The target is a DNA gyrase/topoisomerase IV subunit A-like protein from an unclassified Rathayibacter: MNDDEERHNLVALTEILNGYIRAIENPEKLFQVCANVSGGRDDERAAVAAAFEVSDVVANAILDLQVRRFTPRSIEQMRNELADYNRRLAELNRP

The starting design is a 92-residue minibinder: SPPTYRVFVKTPSGRIEAKYEQYEEGDNIVVKIYIKHEDRTITIPVVIPKENPDDYDYYVKEDGSDKYIPGGDQEDVEVFVVGERVLVIIND

Backbone model:
């Protein structure tokens, strides 16, 4: 994998982790959005994307969150992963 | 013709190369990924609908098991389909 491909993959993963944290830090909002949506999977993604101001890719990831991700330990782990991704991205972007 | 997916696997020890195959099955593209990580052998079929790739599903099978576990039930494997990429995260 070359640096451009790694950069694109890390950007995508960073956006997903940021979306996870945004949703997990507002669990009542997430639950209400999910409980009030009607229709199919496209409608579910659109509702979550609109509510959390994220892309369809990130909305899809949020909808697949495991309940274990809502624990403080898992949130800390996600923040550590995010910091690692940002550190690697800074390395890839250096001249 | 359908897109050709590229597979990227990240583990706690870093990125690894994984063997995979892609084939069509009805209305889906299947990207079947074979991962050897430490002493685990993991098979991950990713089922991607041609008309709406965002509706993808994936399954996880450990070597020594007869069963595929649906994505979401397997705690240490995450799969994301982003554009023409399949991103696999293996956690400890």
């Amino acid at each position: 994998m070359n640096d451009d491909e790694e950069r694109h993959n890390l950007v995508a993963l960073t956006e997903i982790l940021n979306g996870y944290i945004r949703a997990i830090e507002n669990p009542e909002k997430l639950f209400q959005v999910c409980a009030n949506v009607s229709g199919g999977r496209d409608d579910e993604r659109a509702a979550v994307a609109a509510a959390f101001e994220v892309s369809d890719v990130v909305a899809n990831a949020i909808l697949d969150l495991q309940v274990r991700r809502f624990t403080p330990r898992s949130i800390e782990q996600m923040r550590n992963e995010l910091a690692d991704y940002n550190r690697r991205l800074a390395e890839l972007n250096r001249p | 013709s359908p897109p050709t997916y590229r597979v990227f696997v990240k583990t706690p020890s870093g990125r690894i190369e994984a063997k995979y195959e892609q084939y069509e099955e009805g209305d889906n593209i299947v990207v079947k990924i074979y991962i050897k990580h430490e002493d685990r052998t993991i098979t991950i079929p990713v089922v991607i609908p041609k008309e709406n790739p965002d509706d993808y599903d994936y399954y996880v099978k450990e070597d020594g098991s007869d069963k595929y576990i649906p994505g979401g039930d397997q705690e240490d494997v995450e799969v994301f389909v982003v554009g023409e990429r399949v991103l696999v995260i293996i956690n400890d």

The target site is mostly helical. It includes a hydrophobic patch (Leu13, Ile16, Tyr20, Ala61), polar residues near the N-terminus (Glu5, Glu6, Asn9) and several arginines (Arg41, Arg45, Arg68, Arg69). The binder meets it with strands and loops.

All structures and binding outcomes here are computed; none is measured. Each trial mutates the baseline, the best design so far. Mutated residues belong to the binder, and the partners they touch belong to the target.

## Trial 1: Phe8→Val + Glu78→Asp

Phe8, on strand 1, rests against target Met1 and Asn9. Glu78, on strand 6, hydrogen-bonds to Tyr20 and forms a salt bridge with Arg69. Predicted binding with this pair worsens sharply, and the baseline stays. No reliable pose emerges. The shorter side chains may fall short of their partners, but neither can be blamed alone.

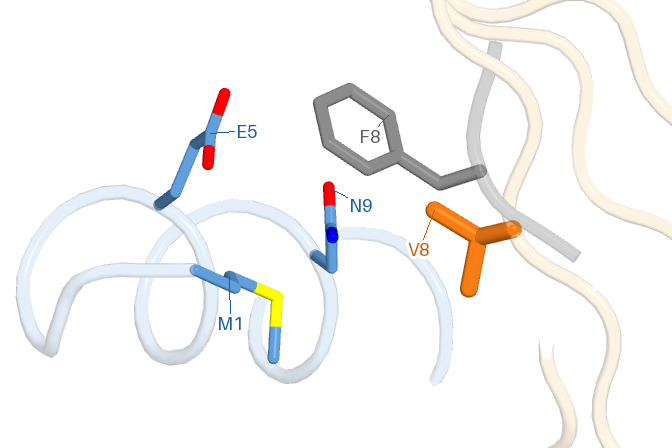
Phe8→Val near target Met1, Glu5 and Asn9, with the old side chain gray, the new one orange and target residues blue. Throughout, dashed lines are the polar contacts of just the one model drawn; the text counts only contacts that most of the models share.

## Trial 2: Lys10→Tyr

Lys10, on strand 1, lies against target Tyr85. Under this mutation, the interface is expected to become much stronger, and the variant becomes the baseline. Tyr10 hydrogen-bonds to Glu6 and Asn9 and packs against both and Leu13, while binder Arg15 gains a salt bridge with Glu6. A ring tipped with a hydroxyl probably suits this partly polar, partly hydrophobic surface.

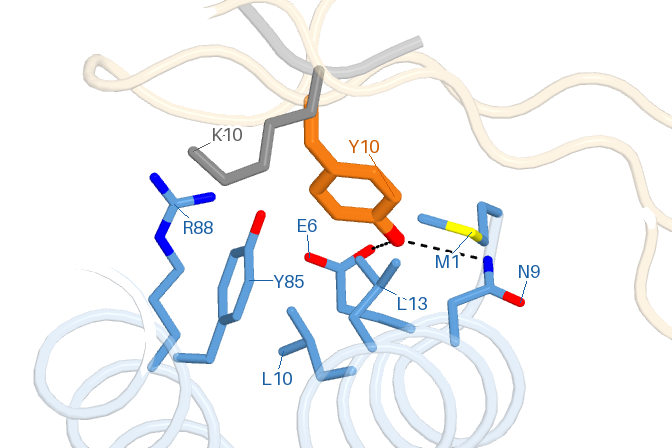
Lys10→Tyr among target residues including Glu6, Asn9, Leu13 and Tyr85.

## Trial 3: Asp54→Glu

Loop residue Asp54 touches target Arg45 and shares a backbone hydrogen bond with Asn60. The modelled interface is about as good as the baseline's, so Asp54 stays. Glu54 forms a salt bridge with Arg45 but approaches the negative Asp42, which loses its hydrogen bond to binder Asn52. Gain and cost may cancel.

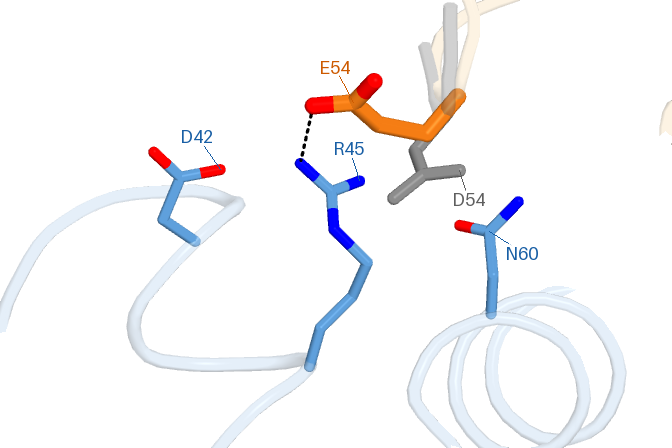
Asp54→Glu with target Asp42, Arg45 and Asn60.

## Trial 4: Phe80→Leu

Phe80, on strand 6, covers target Ile16, Tyr20 and Ala61. Computationally, the binder carrying leucine binds less favorably than the baseline and is set aside. Leu80 reaches only Ile16, suggesting that spanning this patch takes the broader ring.

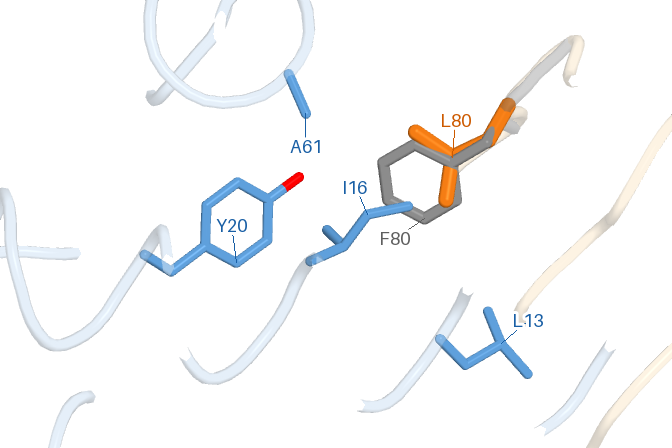
Phe80→Leu with target Leu13, Ile16, Tyr20 and Ala61.

## Trial 5: Asn52→His

Asn52 hydrogen-bonds from a loop to target Asp42. With histidine here, predicted affinity roughly matches the baseline, which stands. His52 makes no lasting contact, so that hydrogen bond seems to contribute little.

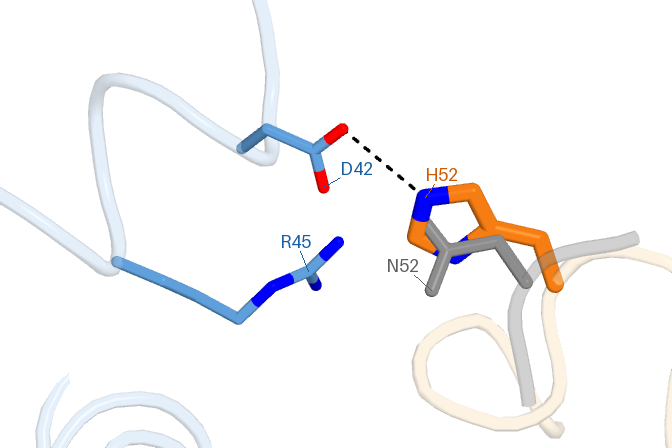
Asn52→His with target Asp42 and Arg45.

## Trial 6: Glu78→Trp + Asn91→Lys

Glu78 engages target Tyr20 and Arg69, while loop residue Asn91 grazes Glu81. The variant is predicted to bind far worse and is dropped. Trp78 lies against Tyr20, Arg69 and Met78 without the polar bonds, and Lys91 touches Glu81 but nears the positive Arg69. Binder Asn52 also loses its bond to Asp42. Lost pairing and added repulsion could both contribute.

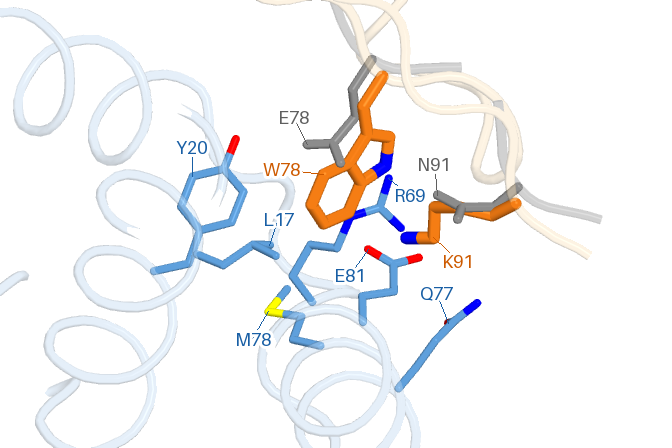
Glu78→Trp + Asn91→Lys among target residues including Tyr20, Arg69, Met78 and Glu81.

## Trial 7: Arg15→Ala + Asp73→Asn

Both positions sit in loops: Arg15 touches target Met1 and pairs with Glu6, and Asp73 brushes Gln66. Predicted binding holds, and the baseline is unchanged. Ala15 and Asn73 only skim Met1 and Gln66, respectively, and binder Tyr10 loses its hydrogen bond to Glu6. These links to Glu6 appear dispensable.

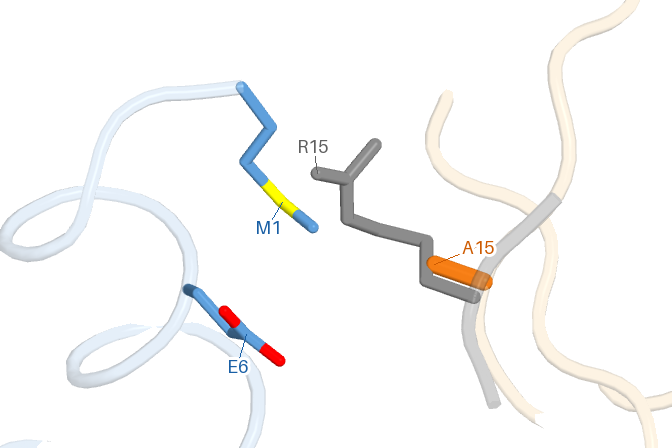
Arg15→Ala with target Met1 and Glu6.

## Trial 8: Arg6→Glu + Gln74→Ile

Arg6, on strand 1, forms a salt bridge with target Glu5, while loop residue Gln74 has no steady partner. The interface is expected to become neither stronger nor weaker, and neither mutation is kept. Binder Glu6 now sits near the like-charged Glu5, and Ile74 grazes Gln66. Water may screen the charges, softening the reversal.

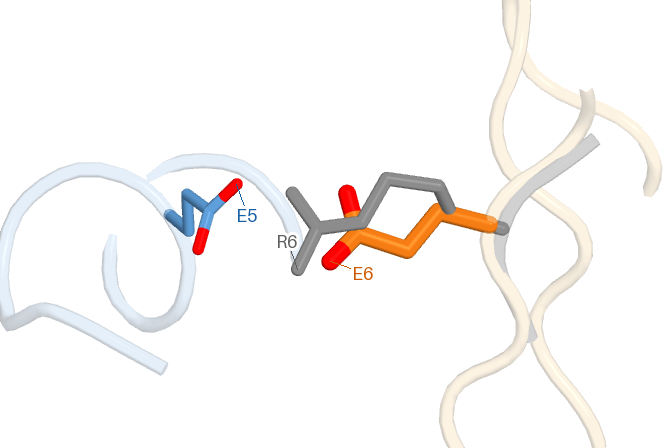
Arg6→Glu with target Glu5.

## Trial 9: Asp55→Glu

Loop residue Asp55 rests on target Arg41 and forms salt bridges with it and Arg45. The modelled interface is about level with the baseline, which stays. Glu55 still touches Arg41 but loses both bridges, and binder Asn52 releases Asp42. The contacts do not explain why this costs so little.

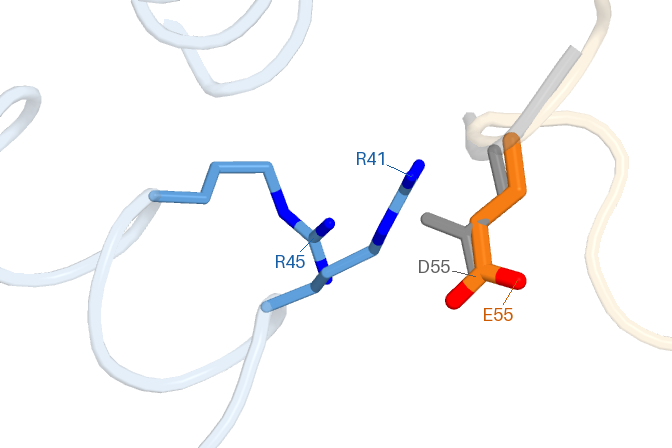
Asp55→Glu with target Arg41 and Arg45.

## Trial 10: Glu78→Pro

Glu78, the partner of target Tyr20 and Arg69, now changes alone. Computationally, the proline variant binds less favorably than the baseline and is discarded. Pro78 keeps only a glancing contact with Arg69. The missing polar bonds are the likely cause, and proline may also strain the strand.

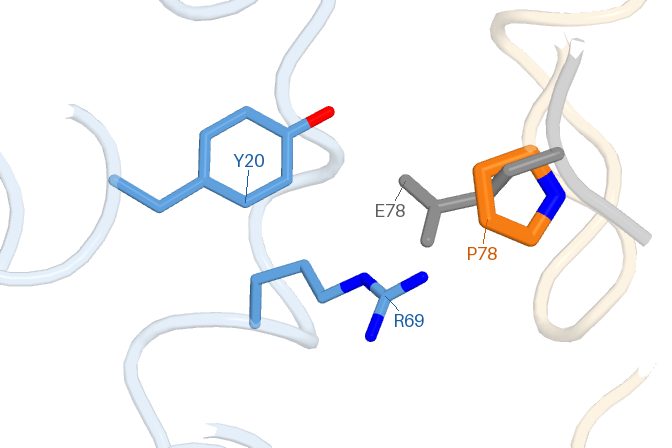
Glu78→Pro with target Tyr20 and Arg69.

## Trial 11: Ile89→Val

Ile89, on strand 7, sits against target Leu13. With valine here, predicted affinity rises, and Val89 joins the baseline. It touches the same Leu13, so the contacts leave the gain unexplained. The smaller side chain may simply fit more easily.

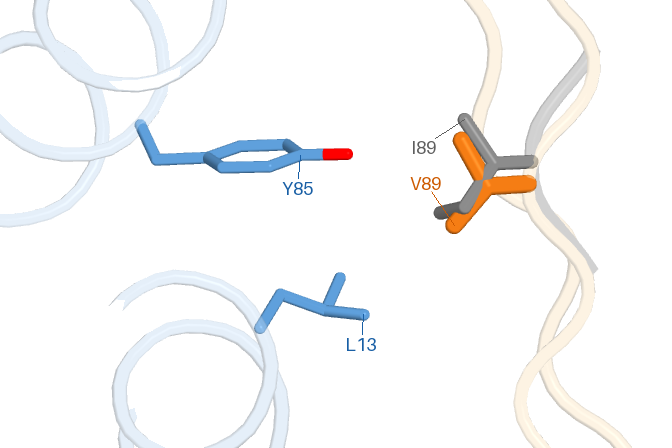
Ile89→Val with target Leu13 and Tyr85.

## Trial 12: Glu78→Val

In this baseline, Glu78 still bonds with target Tyr20 and Arg69. The variant is predicted to bind worse, so glutamate stays. Val78 finds no stable partner, and binder Val89 loses touch with Leu13. Since valine generally suits strands, the lost polar bonds are a likelier cause than backbone strain.

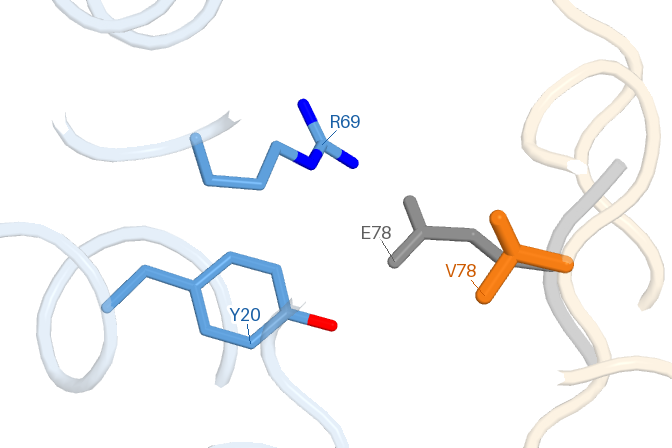
Glu78→Val with target Tyr20 and Arg69.

## Trial 13: Asp54→Leu + Gly72→Thr

Asp54 has backbone hydrogen bonds with target Arg45 and Asn60, leans on Arg45 and lies near the negative Asp56. Loop residue Gly72 has a backbone hydrogen bond with Gln66. Predicted binding improves, and both mutations enter the baseline.

The backbone bonds persist. Leu54 adds packing against Asp56 and Val57, and Thr72 against Asp64, although binder Asp57 loses its salt bridge with Arg41. Less repulsion and more packing plausibly help, but the credit cannot be divided between the mutations.

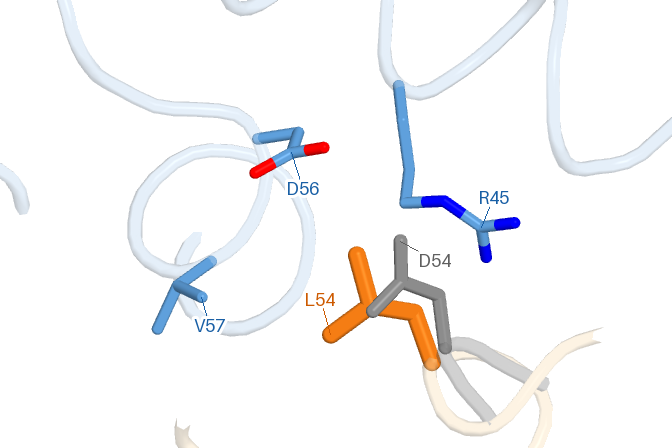
Asp54→Leu with target Arg45, Asp56 and Val57.

## Trial 14: Asp55→Asn

Asp55 pairs with target Arg41 and Arg45 but sits close to the negative Asp42. Under this mutation, the interface is expected to be about as strong, and the baseline stands. Asn55 trades the salt bridges for hydrogen bonds to Asp42 and Arg45, while binder Tyr56 and Asp57 pick up bonds to Arg41. The exchange seems roughly even.

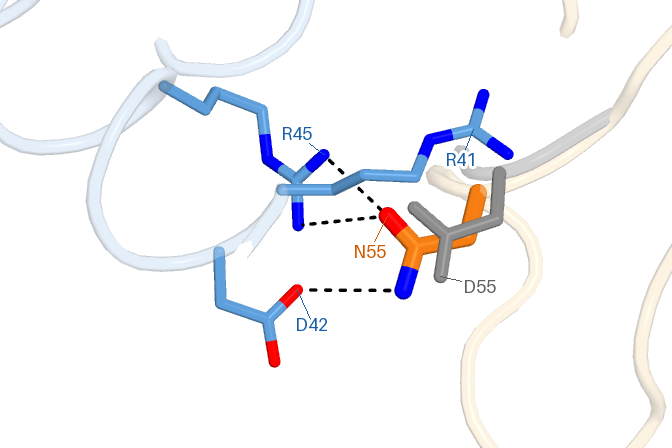
Asp55→Asn with target Arg41, Asp42 and Arg45.

## Trial 15: Tyr10→Lys

Tyr10 hydrogen-bonds to target Glu6 and Asn9 and nestles against them, Leu10 and Leu13. The modelled interface with lysine is worse than the baseline's, so tyrosine stays. Lys10 touches only Tyr85. Binder Thr11 and Pro12 lose backbone bonds with Arg88, and Thr72 leaves Asp64. This reversal supports the idea that the ring anchors strand 1 to the target.

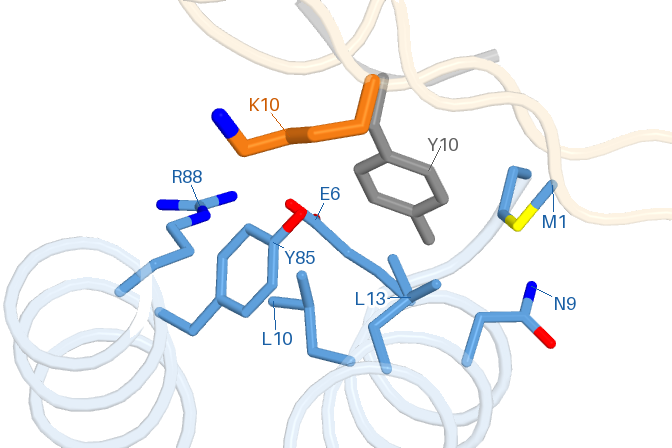
Tyr10→Lys among target residues including Glu6, Asn9, Leu13, Tyr85 and Arg88.

## Trial 16: Glu75→Asp

Loop residue Glu75 lies along target Arg68 in a salt bridge. Computationally, the aspartate variant binds comparably to the baseline and is not adopted. Asp75 only brushes Gln66 and Arg68, and binder Asp55 loses a backbone bond with Arg41. The bridge to Arg68 probably adds little.

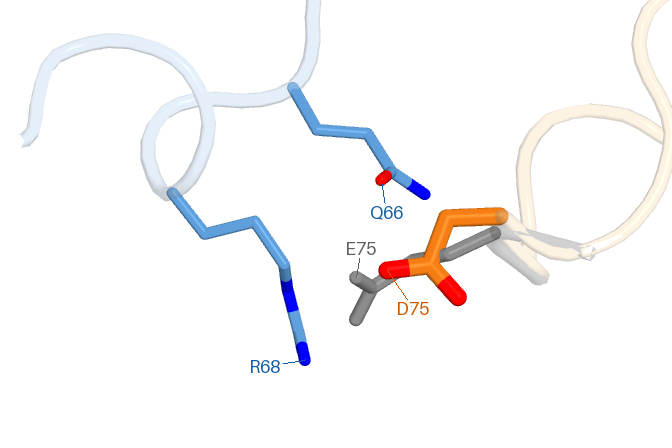
Glu75→Asp with target Gln66 and Arg68.

## Trial 17: Arg15→Ala

Arg15, which touches target Met1 and pairs with Glu6, now changes alone. Predicted affinity roughly matches the baseline, which is retained. Ala15 scarcely reaches Met1, and binder Tyr10 loses both its hydrogen bond and its packing with Glu6. The tyrosine's value therefore seems to lie in its other contacts.

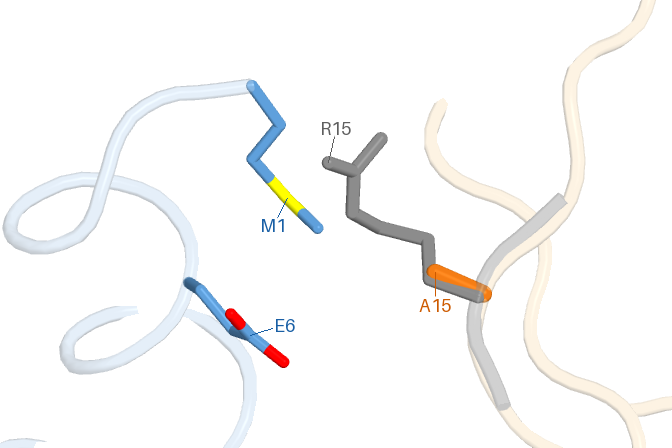
Arg15→Ala beside target Met1 and Glu6.

## Trial 18: Thr11→Tyr

Loop residue Thr11 shares a backbone hydrogen bond with target Arg88. The variant is predicted to bind about as well, and threonine stays. Tyr11 merely grazes Arg88. Binder Gln74 gains a backbone bond with Gln66 while Asp55 loses one with Arg41, and these small shifts may balance.

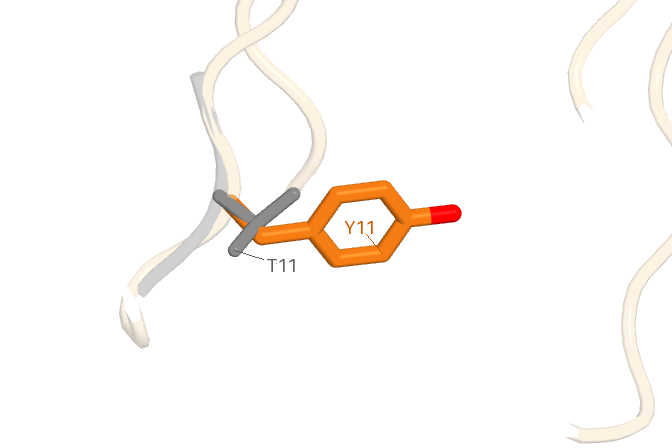
Thr11→Tyr, with no target residue close enough to draw.

## What the target wants

The best design carries Lys10→Tyr + Asp54→Leu + Gly72→Thr + Ile89→Val. It is predicted to bind far better than the start, with a confidently modelled interface.

Its sequence is: SPPTYRVFVYTPSGRIEAKYEQYEEGDNIVVKIYIKHEDRTITIPVVIPKENPLDYDYYVKEDGSDKYIPGTDQEDVEVFVVGERVLVVIND

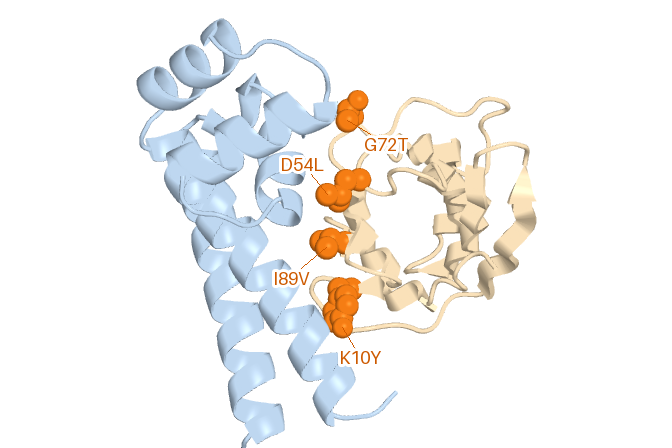
The final complex, with the target pale blue, the binder pale orange and side chains that differ from the start as orange spheres.

The predictions favor a binder whose strands cover the target's hydrophobic patch and bond with nearby polar groups. That means tyrosine at binder position 10 against target Asn9 and Leu13, phenylalanine at 80 across Ile16, Tyr20 and Ala61, and a compact valine at 89 on Leu13. Position 78 does best with glutamate, which engages both Tyr20 and Arg69. In the loops, Leu54 and Thr72 are favored as a pair.

The predictions argue against lysine at 10, leucine at 80, and proline or valine at 78. Aspartate and tryptophan at 78 also fare badly, though each is tested only alongside another mutation. The substitutions tried at 6, 11, 15, 52, 55 and 73 to 75 change little, so salt bridges appear to differ greatly in value here, and the one to preserve is the bridge from binder Glu78 to target Arg69.